Interviewer: A tryptophan sits on a strand of our target, 2'-5' RNA ligase, in a site otherwise built largely from loops.

The target sequence is: MRLPPRSGNQLRIGVAITVPEPYGTLLQAARARFGDPWAEYIPPHITLLGPTVIEHDDILAVDEHLEAVAQRHAPFVVSLRGTATFRPVSPVVFVQVADGVAGCEGLEGSVRSGVLAQELRFRYHPHVTVAHEVPDDQLDAAFAGMADFDASFVVDSFHSYAHGDDCVWRPARDFSLTGPLADAGVRTST

The starting minibinder, 65 residues long, is: MFSIEELFEQLLDLVEGEEEIREEARRLMRRFREGEITWAEMREAKRERLGERFDEFSDDIDQSF

A model of the two together, with the target as the first chain:
Amino acid sequence: MRLPPRSGNQLRIGVAITVPEPYGTLLQAARARFGDPWAEYIPPHITLLGPTVIEHDDILAVDEHLEAVAQRHAPFVVSLRGTATFRPVSPVVFVQVADGVAGCEGLEGSVRSGVLAQELRFRYHPHVTVAHEVPDDQLDAAFAGMADFDASFVVDSFHSYAHGDDCVWRPARDFSLTGPLADAGVRTST
Amino acid sequence: MFSIEELFEQLLDLVEGEEEIREEARRLMRRFREGEITWAEMREAKRERLGERFDEFSDDIDQSF
């Protein structure tokens, strides 16, 4: 795991869709089972913004930005189904986002703007990691062992996360999706 | 619509300069996909032949905490 360096009063944050229960517990247990050293430090998630260093004084502006993003996006369904791997590019096995990719892409693009604008080297691929920094045989075990994983849930919020001095990523704030539905420009009353 | 081939080409686009290195990387990828070499052999060949630049960029692909 590579983290951007920080000095004493800076914070490392991330932004992600938290995988809800019961799937969160199942995916965390799977990550631990395959020997991933970060299973107890990184909750199951779909990343919207990777580790980013901010000044402590910028927390309010970041929270305002994320709240505004949430107000522009409607809830959507995500399906997690089957495994894939970034090998041979990177030694990662993950559960695929089978449905809801467009929703994840929309959120990611909005989050990675304004005060959080930054460049990506690779096109965004939403996913849930289940094995990283483990031997090849454990990557194979994760690929095969989670191949039949299947979950579906509504994404109606996302979280900012803070990286603690103990290396644990913890949810800091919840941002509810309250945006208008994409196919409806006018609310109907009854 | 995940494609490891697209991801690999994005990695190669980040390696500016030597087309010879890119061609060797594509050959290794083809051999891996066709089962001619294992992941362990691909990892060793990538480190030896393609250098640290590929390792540095490939860390970014995880897009994860």
């Amino acid at each position: 795991m590579r983290l951007p360096p920080r000095s004493g009063n800076q914070l490392r944050i991330g932004v992600a869709i938290t995988v809800p229960e019961p799937y969160g517990t199942l995916l965390q247990a799977a990550r631990a089972r395959f020997g991933d050293p970060w299973a107890e430090y990184i909750p199951p998630h779909i990343t919207l913004l990777g580790p980013t260093v901010i000044e402590h004084d910028d927390i309010l502006a970041v929270d305002e930005h994320l709240e505004a993003v949430a107000q522009r996006h409607a809830p959507f369904v995500v399906s997690l189904r089957g495994t894939a791997t970034f090998r041979p590019v990177s030694p990662v096995v993950f559960v695929q986002v089978a449905d809801g990719v467009a929703g994840c892409e929309g959120l990611e693009g909005s989050v990675r703007s304004g005060v959080l604008a930054q460049e990506l080297r690779f096109r965004y691929h939403p996913h849930v990691t289940v094995a990283h920094e483990v031997p090849d045989d454990q990557l194979d075990a994760a690929f095969a062992g989670m191949a039949d994983f299947d979950a579906s849930f509504v994404v109606d919020s996302f979280h900012s996360y803070a990286h603690g001095d103990d290396c644990v990523w913890r949810p800091a704030r919840d941002f509810s999706l309250t945006g208008p539905l994409a196919d409806a420009g006018v609310r109907t009353s009854t | 619509m995940f494609s490891i081939e697209e991801l690999f080409e994005q990695l190669l686009d980040l390696v500016e300069g030597e087309e010879e290195i890119r061609e060797e990387a594509r050959r290794l990828m083809r051999r891996f996909r066709e089962g001619e070499i294992t992941w362990a052999e691909m990892r060793e060949a990538k480190r030896e032949r393609l250098g640290e630049r590929f390792d540095e960029f490939s860390d970014d692909i995880d897009q994860s905490f």

How do they meet?

Designer: Every structure and outcome here is computed, not measured. The binder's last residue, F65, lies against that tryptophan, W169, while its helices cover the target loops around P88 and F122.

Interviewer: What does D60E, in the binder's fourth helix, do?

Designer: Predicted affinity stays about the same. Glutamate, like aspartate, forms a salt bridge with target R121 and rests against F122, so its extra length seems to add little. D60 stays.

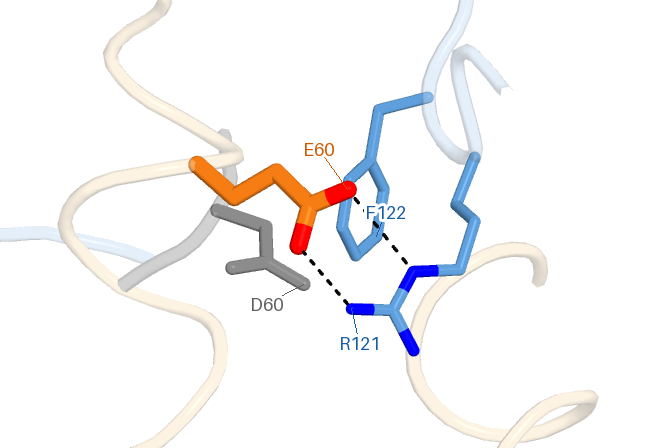
D60E beside target R121 and F122, with the old side chain gray, the new one orange and target residues blue. The close-ups each come from a single predicted structure, whose polar contacts are dashed; the discussion ignores those that don't recur across predictions.

Interviewer: And M42F, in the third helix?

Designer: This mutant is predicted to bind more tightly and becomes the working design. Both side chains touch target P88, but an aromatic face may suit the proline ring better. The gain comes despite binder K46 and S58 losing hydrogen bonds to the target backbone.

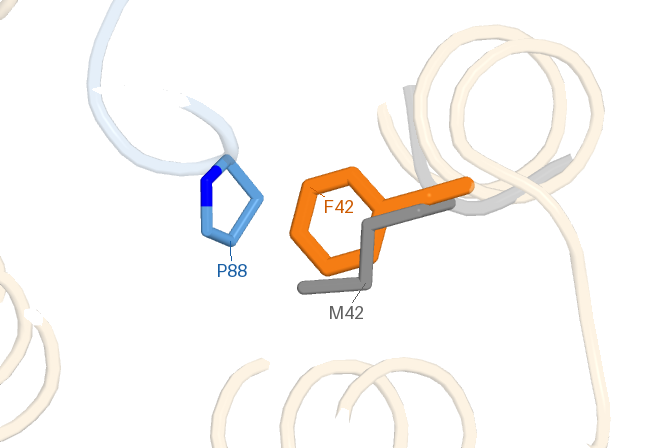
M42F beside target P88.

Interviewer: What about A40K in that helix, with Q63W in the tail?

Designer: Predicted affinity falls, so neither is kept. Binder A40 only grazes target D136, whereas Q63 hydrogen-bonds to the backbone of target F122, R123 and H125. Tryptophan probably cannot reproduce those bonds, but the mutant has no reliable placement, and the changes cannot be separated.

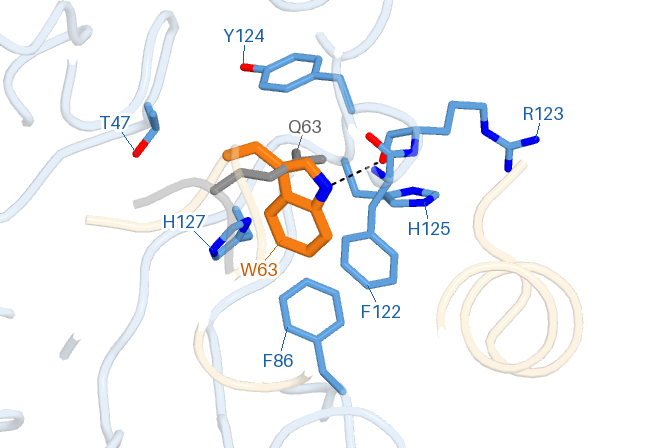
Q63W with target T47, F122, R123 and H125.

Interviewer: F8R in the first helix, with S58D in the fourth?

Designer: A much weaker binder is expected. In the working design, F8 leans on target V89, and S58 brushes V89 and S90. Charges may be unwelcome beside that valine, though the mutant's pose is too uncertain to tell.

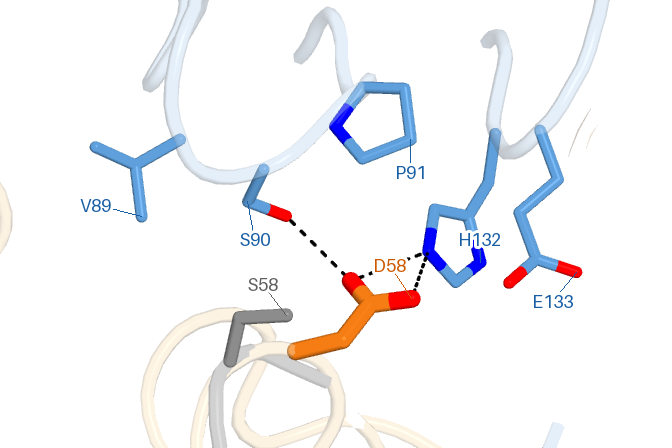
S58D near target V89, S90 and E133.

Interviewer: How does F42L fare?

Designer: Predicted affinity falls sharply, and no dependable pose emerges. Branched leucine may fit target P88 less well than either flat phenylalanine or flexible methionine. F42 stays.

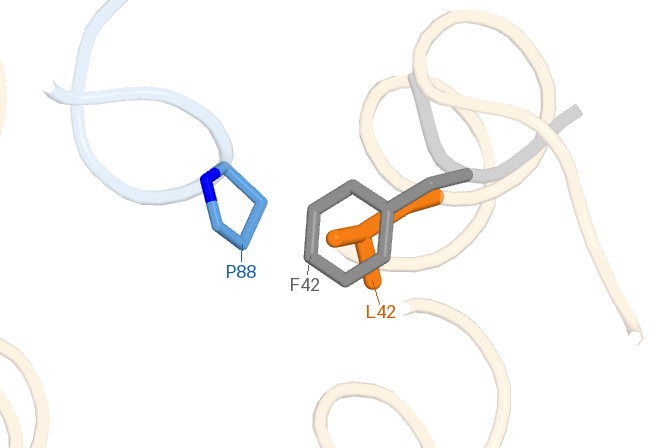
F42L beside target P88.

Interviewer: And W39S, also in the third helix?

Designer: Predicted affinity rises sharply, and S39 joins the working design. Tryptophan covers target R87, P88, P91 and D136, while serine keeps only R87 and P88. However, the backbone of binder A40 now hydrogen-bonds to D136, and binder R43 reaches P91. Removing bulk may let the helix settle against the target.

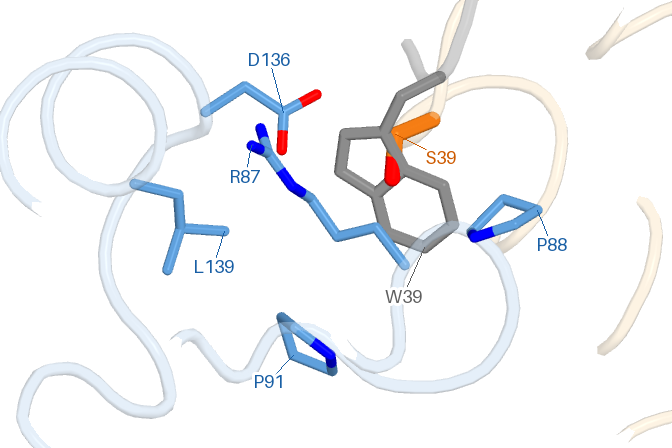
W39S with target R87, P88, P91 and D136.

Interviewer: What happens with Q63E and F65I in the tail?

Designer: The mutant is predicted to bind far more weakly. E63 loses glutamine's hydrogen bonds, perhaps because a carboxylate cannot donate them. I65 still reaches target G14, H45, Y161 and W169 but leaves V15, A16 and I42. Either loss could matter, and both changes are dropped.

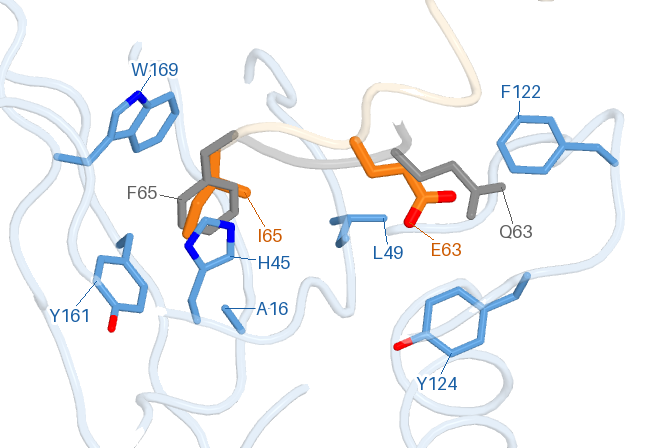
F65I and Q63E with target H45, F122, Y161 and W169.

Interviewer: And F65V alone?

Designer: Predicted affinity falls steeply. Valine keeps a backbone hydrogen bond to target H45 but none of phenylalanine's packing, which suggests that this pocket needs a large ring to fill it.

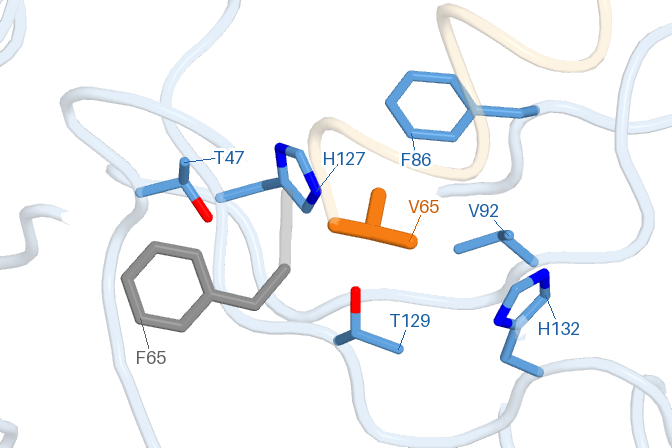
F65V, with the old binder laid onto the new pose, near target T47, F86, V92 and H127.

Interviewer: What about F2V, in the binder's opening loop?

Designer: It is expected to be a weaker binder. Phenylalanine spans target T85, F86, F94 and H125, while valine reaches only H125. The lost coverage may be the cost, and this mutant is set aside.

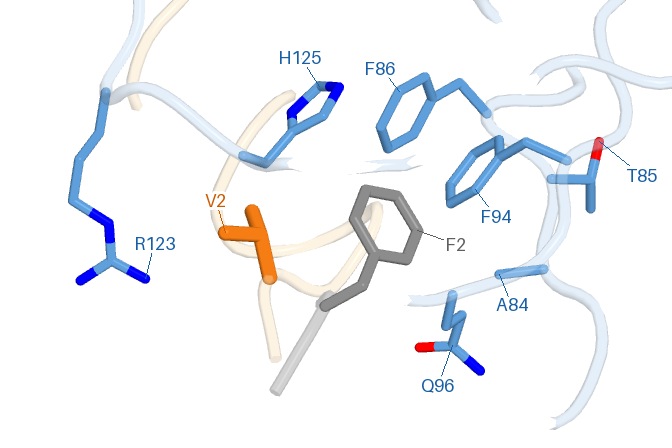
F2V near target T85, F86, F94 and H125.

Interviewer: Suppose F42M comes with I61Y and D62Y, both in the fourth helix.

Designer: Much weaker binding is predicted. M42 still meets target P88, but neither tyrosine holds a steady contact. Gone are I61's packing against target F86, V89 and F122, and D62's hydrogen bonds to target H127 and T129. The rings may be too bulky, though no single change can be blamed.

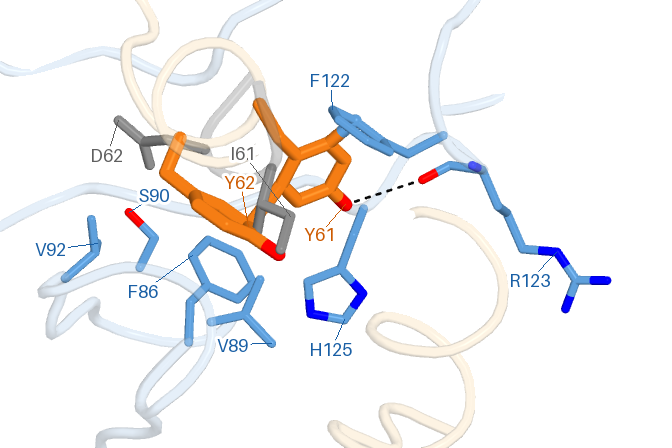
D62Y and I61Y with target F86, V89, V92 and F122.

Interviewer: How about L14D in the first helix, plus S39E and D60Q?

Designer: Predicted affinity falls a long way. D14 gives up leucine's contact with target R121 and F122. E39 pairs with target R87 but sits near the like charge of D136, and Q60 trades its salt bridge to R121 for hydrogen bonds to the target backbone. Any of these could contribute, and none is kept.

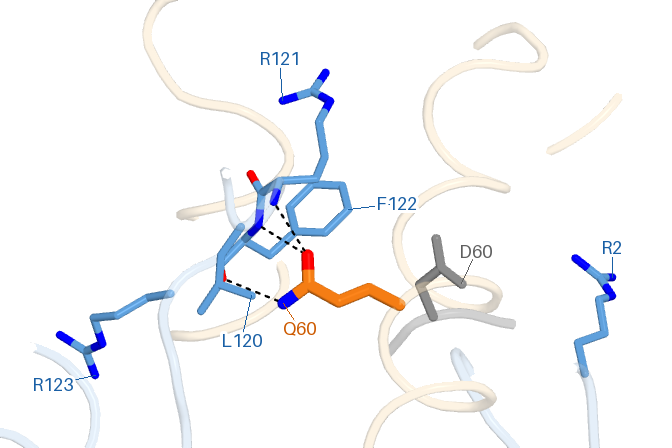
D60Q beside target L120, R121 and F122.

Interviewer: And M1S at the start of the chain, with F57Y and I61V in the fourth helix?

Designer: Together they are predicted to bind more tightly, and all enter the working design. S1 just skims target H125, where methionine has no steady contact. Y57 retains target R121, and V61 retains F86, V89 and F122. Such similar contacts do not explain the gain.

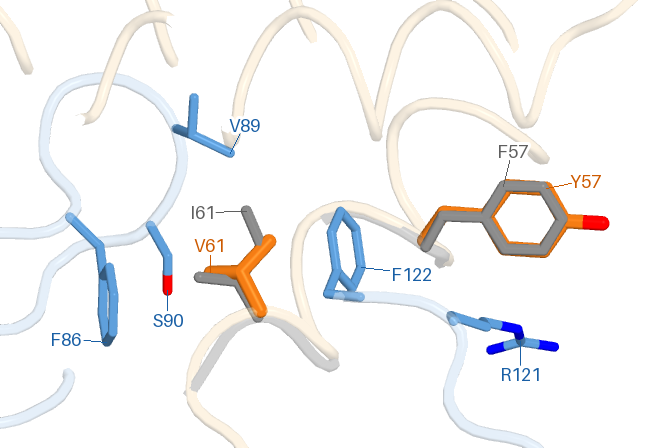
I61V and F57Y with target F86, V89, R121 and F122.

Interviewer: What does F2V do in this background?

Designer: Predicted affinity falls sharply. Valine holds target F86 and H125 but loses F94, and binder D62 slips off F86. Those modest losses hardly account for so large a fall.

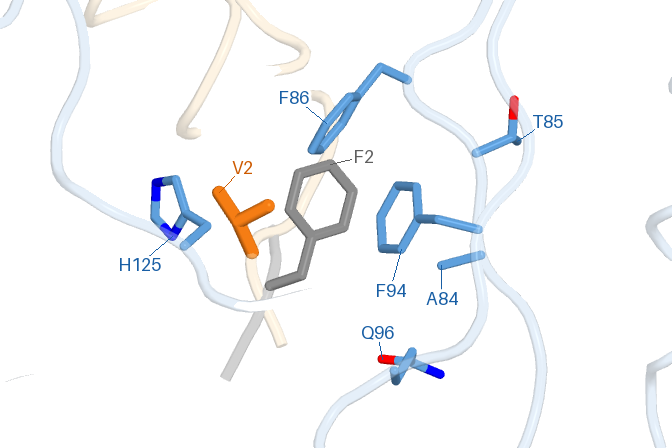
F2V with target F86, F94 and H125.

Interviewer: D62A and S64G, where the fourth helix meets the tail?

Designer: This mutant is predicted to bind more weakly. A62 keeps its backbone bond to target H127 but loses the side-chain bonds to H127 and T129. Binder position 64 makes only glancing contact either way, while F65 loses its backbone bond to target H45. Missing bonds or a looser tail could be responsible.

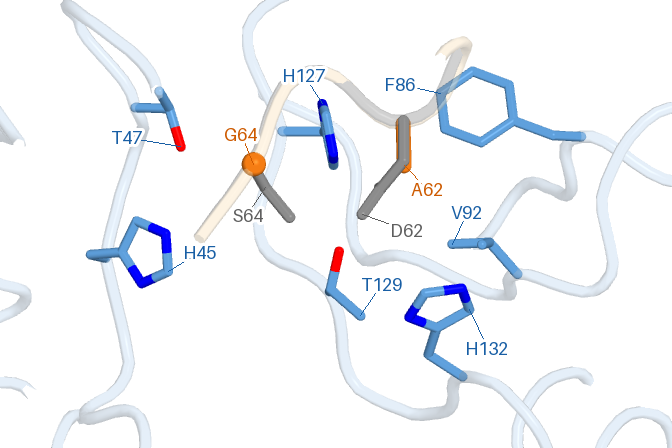
D62A and S64G near target H45, T47, H127 and T129.

Interviewer: And D60E on the present working design?

Designer: Predicted affinity is again essentially unchanged. Either acid pairs with target R121, so D60 remains.

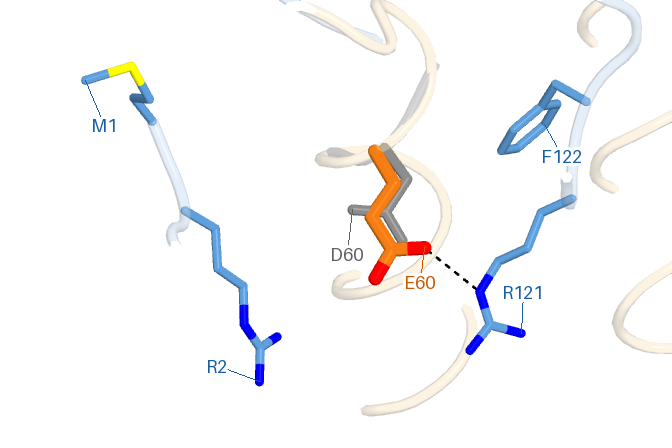
D60E near target R2, R121 and F122.

Interviewer: What about F2V with A40K and, in the fourth helix, E56D?

Designer: That is expected to be a far weaker binder. V2 retains only target H125, K40 preserves the backbone bond to target D136, and D56 loses a faint contact with target R121. Binder V61 and D62 also leave target F86, so thinner packing there may contribute.

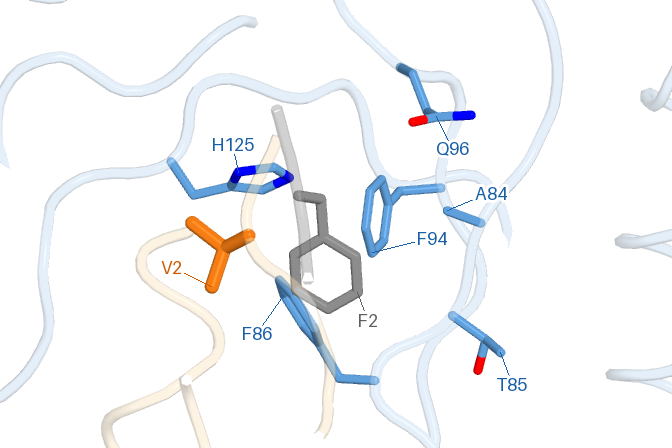
F2V beside target F86, F94 and H125.

Interviewer: And F2V with K46V, in the third helix?

Designer: Predicted affinity rises, and both changes are kept. V2 again touches only target H125, and V46 gives up lysine's hydrogen bond to the backbone of target V89. Binder R43, however, now lies against target P88 and V89 and bonds to the P88 backbone. Since F2V alone does badly on this same design, K46V appears to make the difference, perhaps by making room for R43. Its effect with F2 retained is unknown.

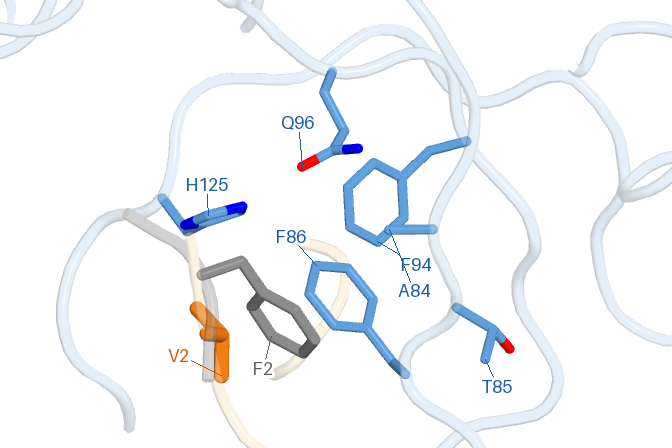
F2V alongside target F86, F94 and H125.

Interviewer: Which design is best overall?

Designer: That last mutant, carrying M1S, F2V, W39S, M42F, K46V, F57Y and I61V. It is predicted to bind far more tightly than the start, with a confidently modelled interface.

Its sequence is: SVSIEELFEQLLDLVEGEEEIREEARRLMRRFREGEITSAEFREAVRERLGERFDEYSDDVDQSF

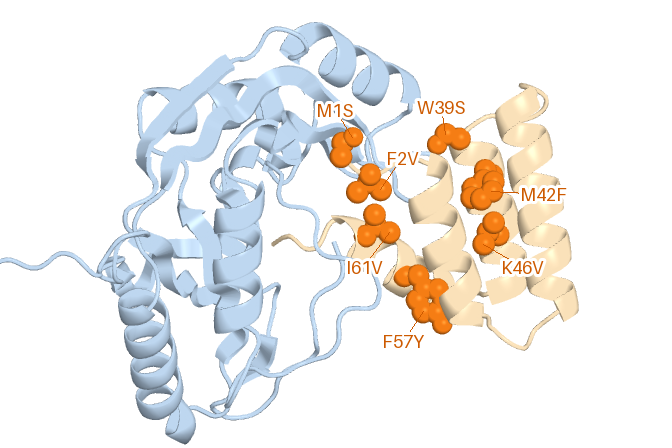
The whole final complex, with the target pale blue, the binder pale orange and side chains that differ from the start as orange spheres.

Interviewer: So what does this target want from a binder?

Designer: The predictions favor phenylalanine at binder position 65, filling the pocket by target W169, and at 42, against target P88. Around that proline they favor a small serine at 39 and R43 lying along the target loop. Position 2 prefers phenylalanine to valine while K46 is present, though valine is accommodated alongside V46.

Either acid serves at binder position 60, opposite target R121. With less certainty, because the evidence comes from combined changes, the predictions favor aliphatic side chains at 14 and 61 against target F122, and the hydrogen bonds of binder D62 and Q63. They disfavor smaller branched residues at 65 and leucine at 42, and possibly bulky rings at 61 to 63 or new charges beside target V89.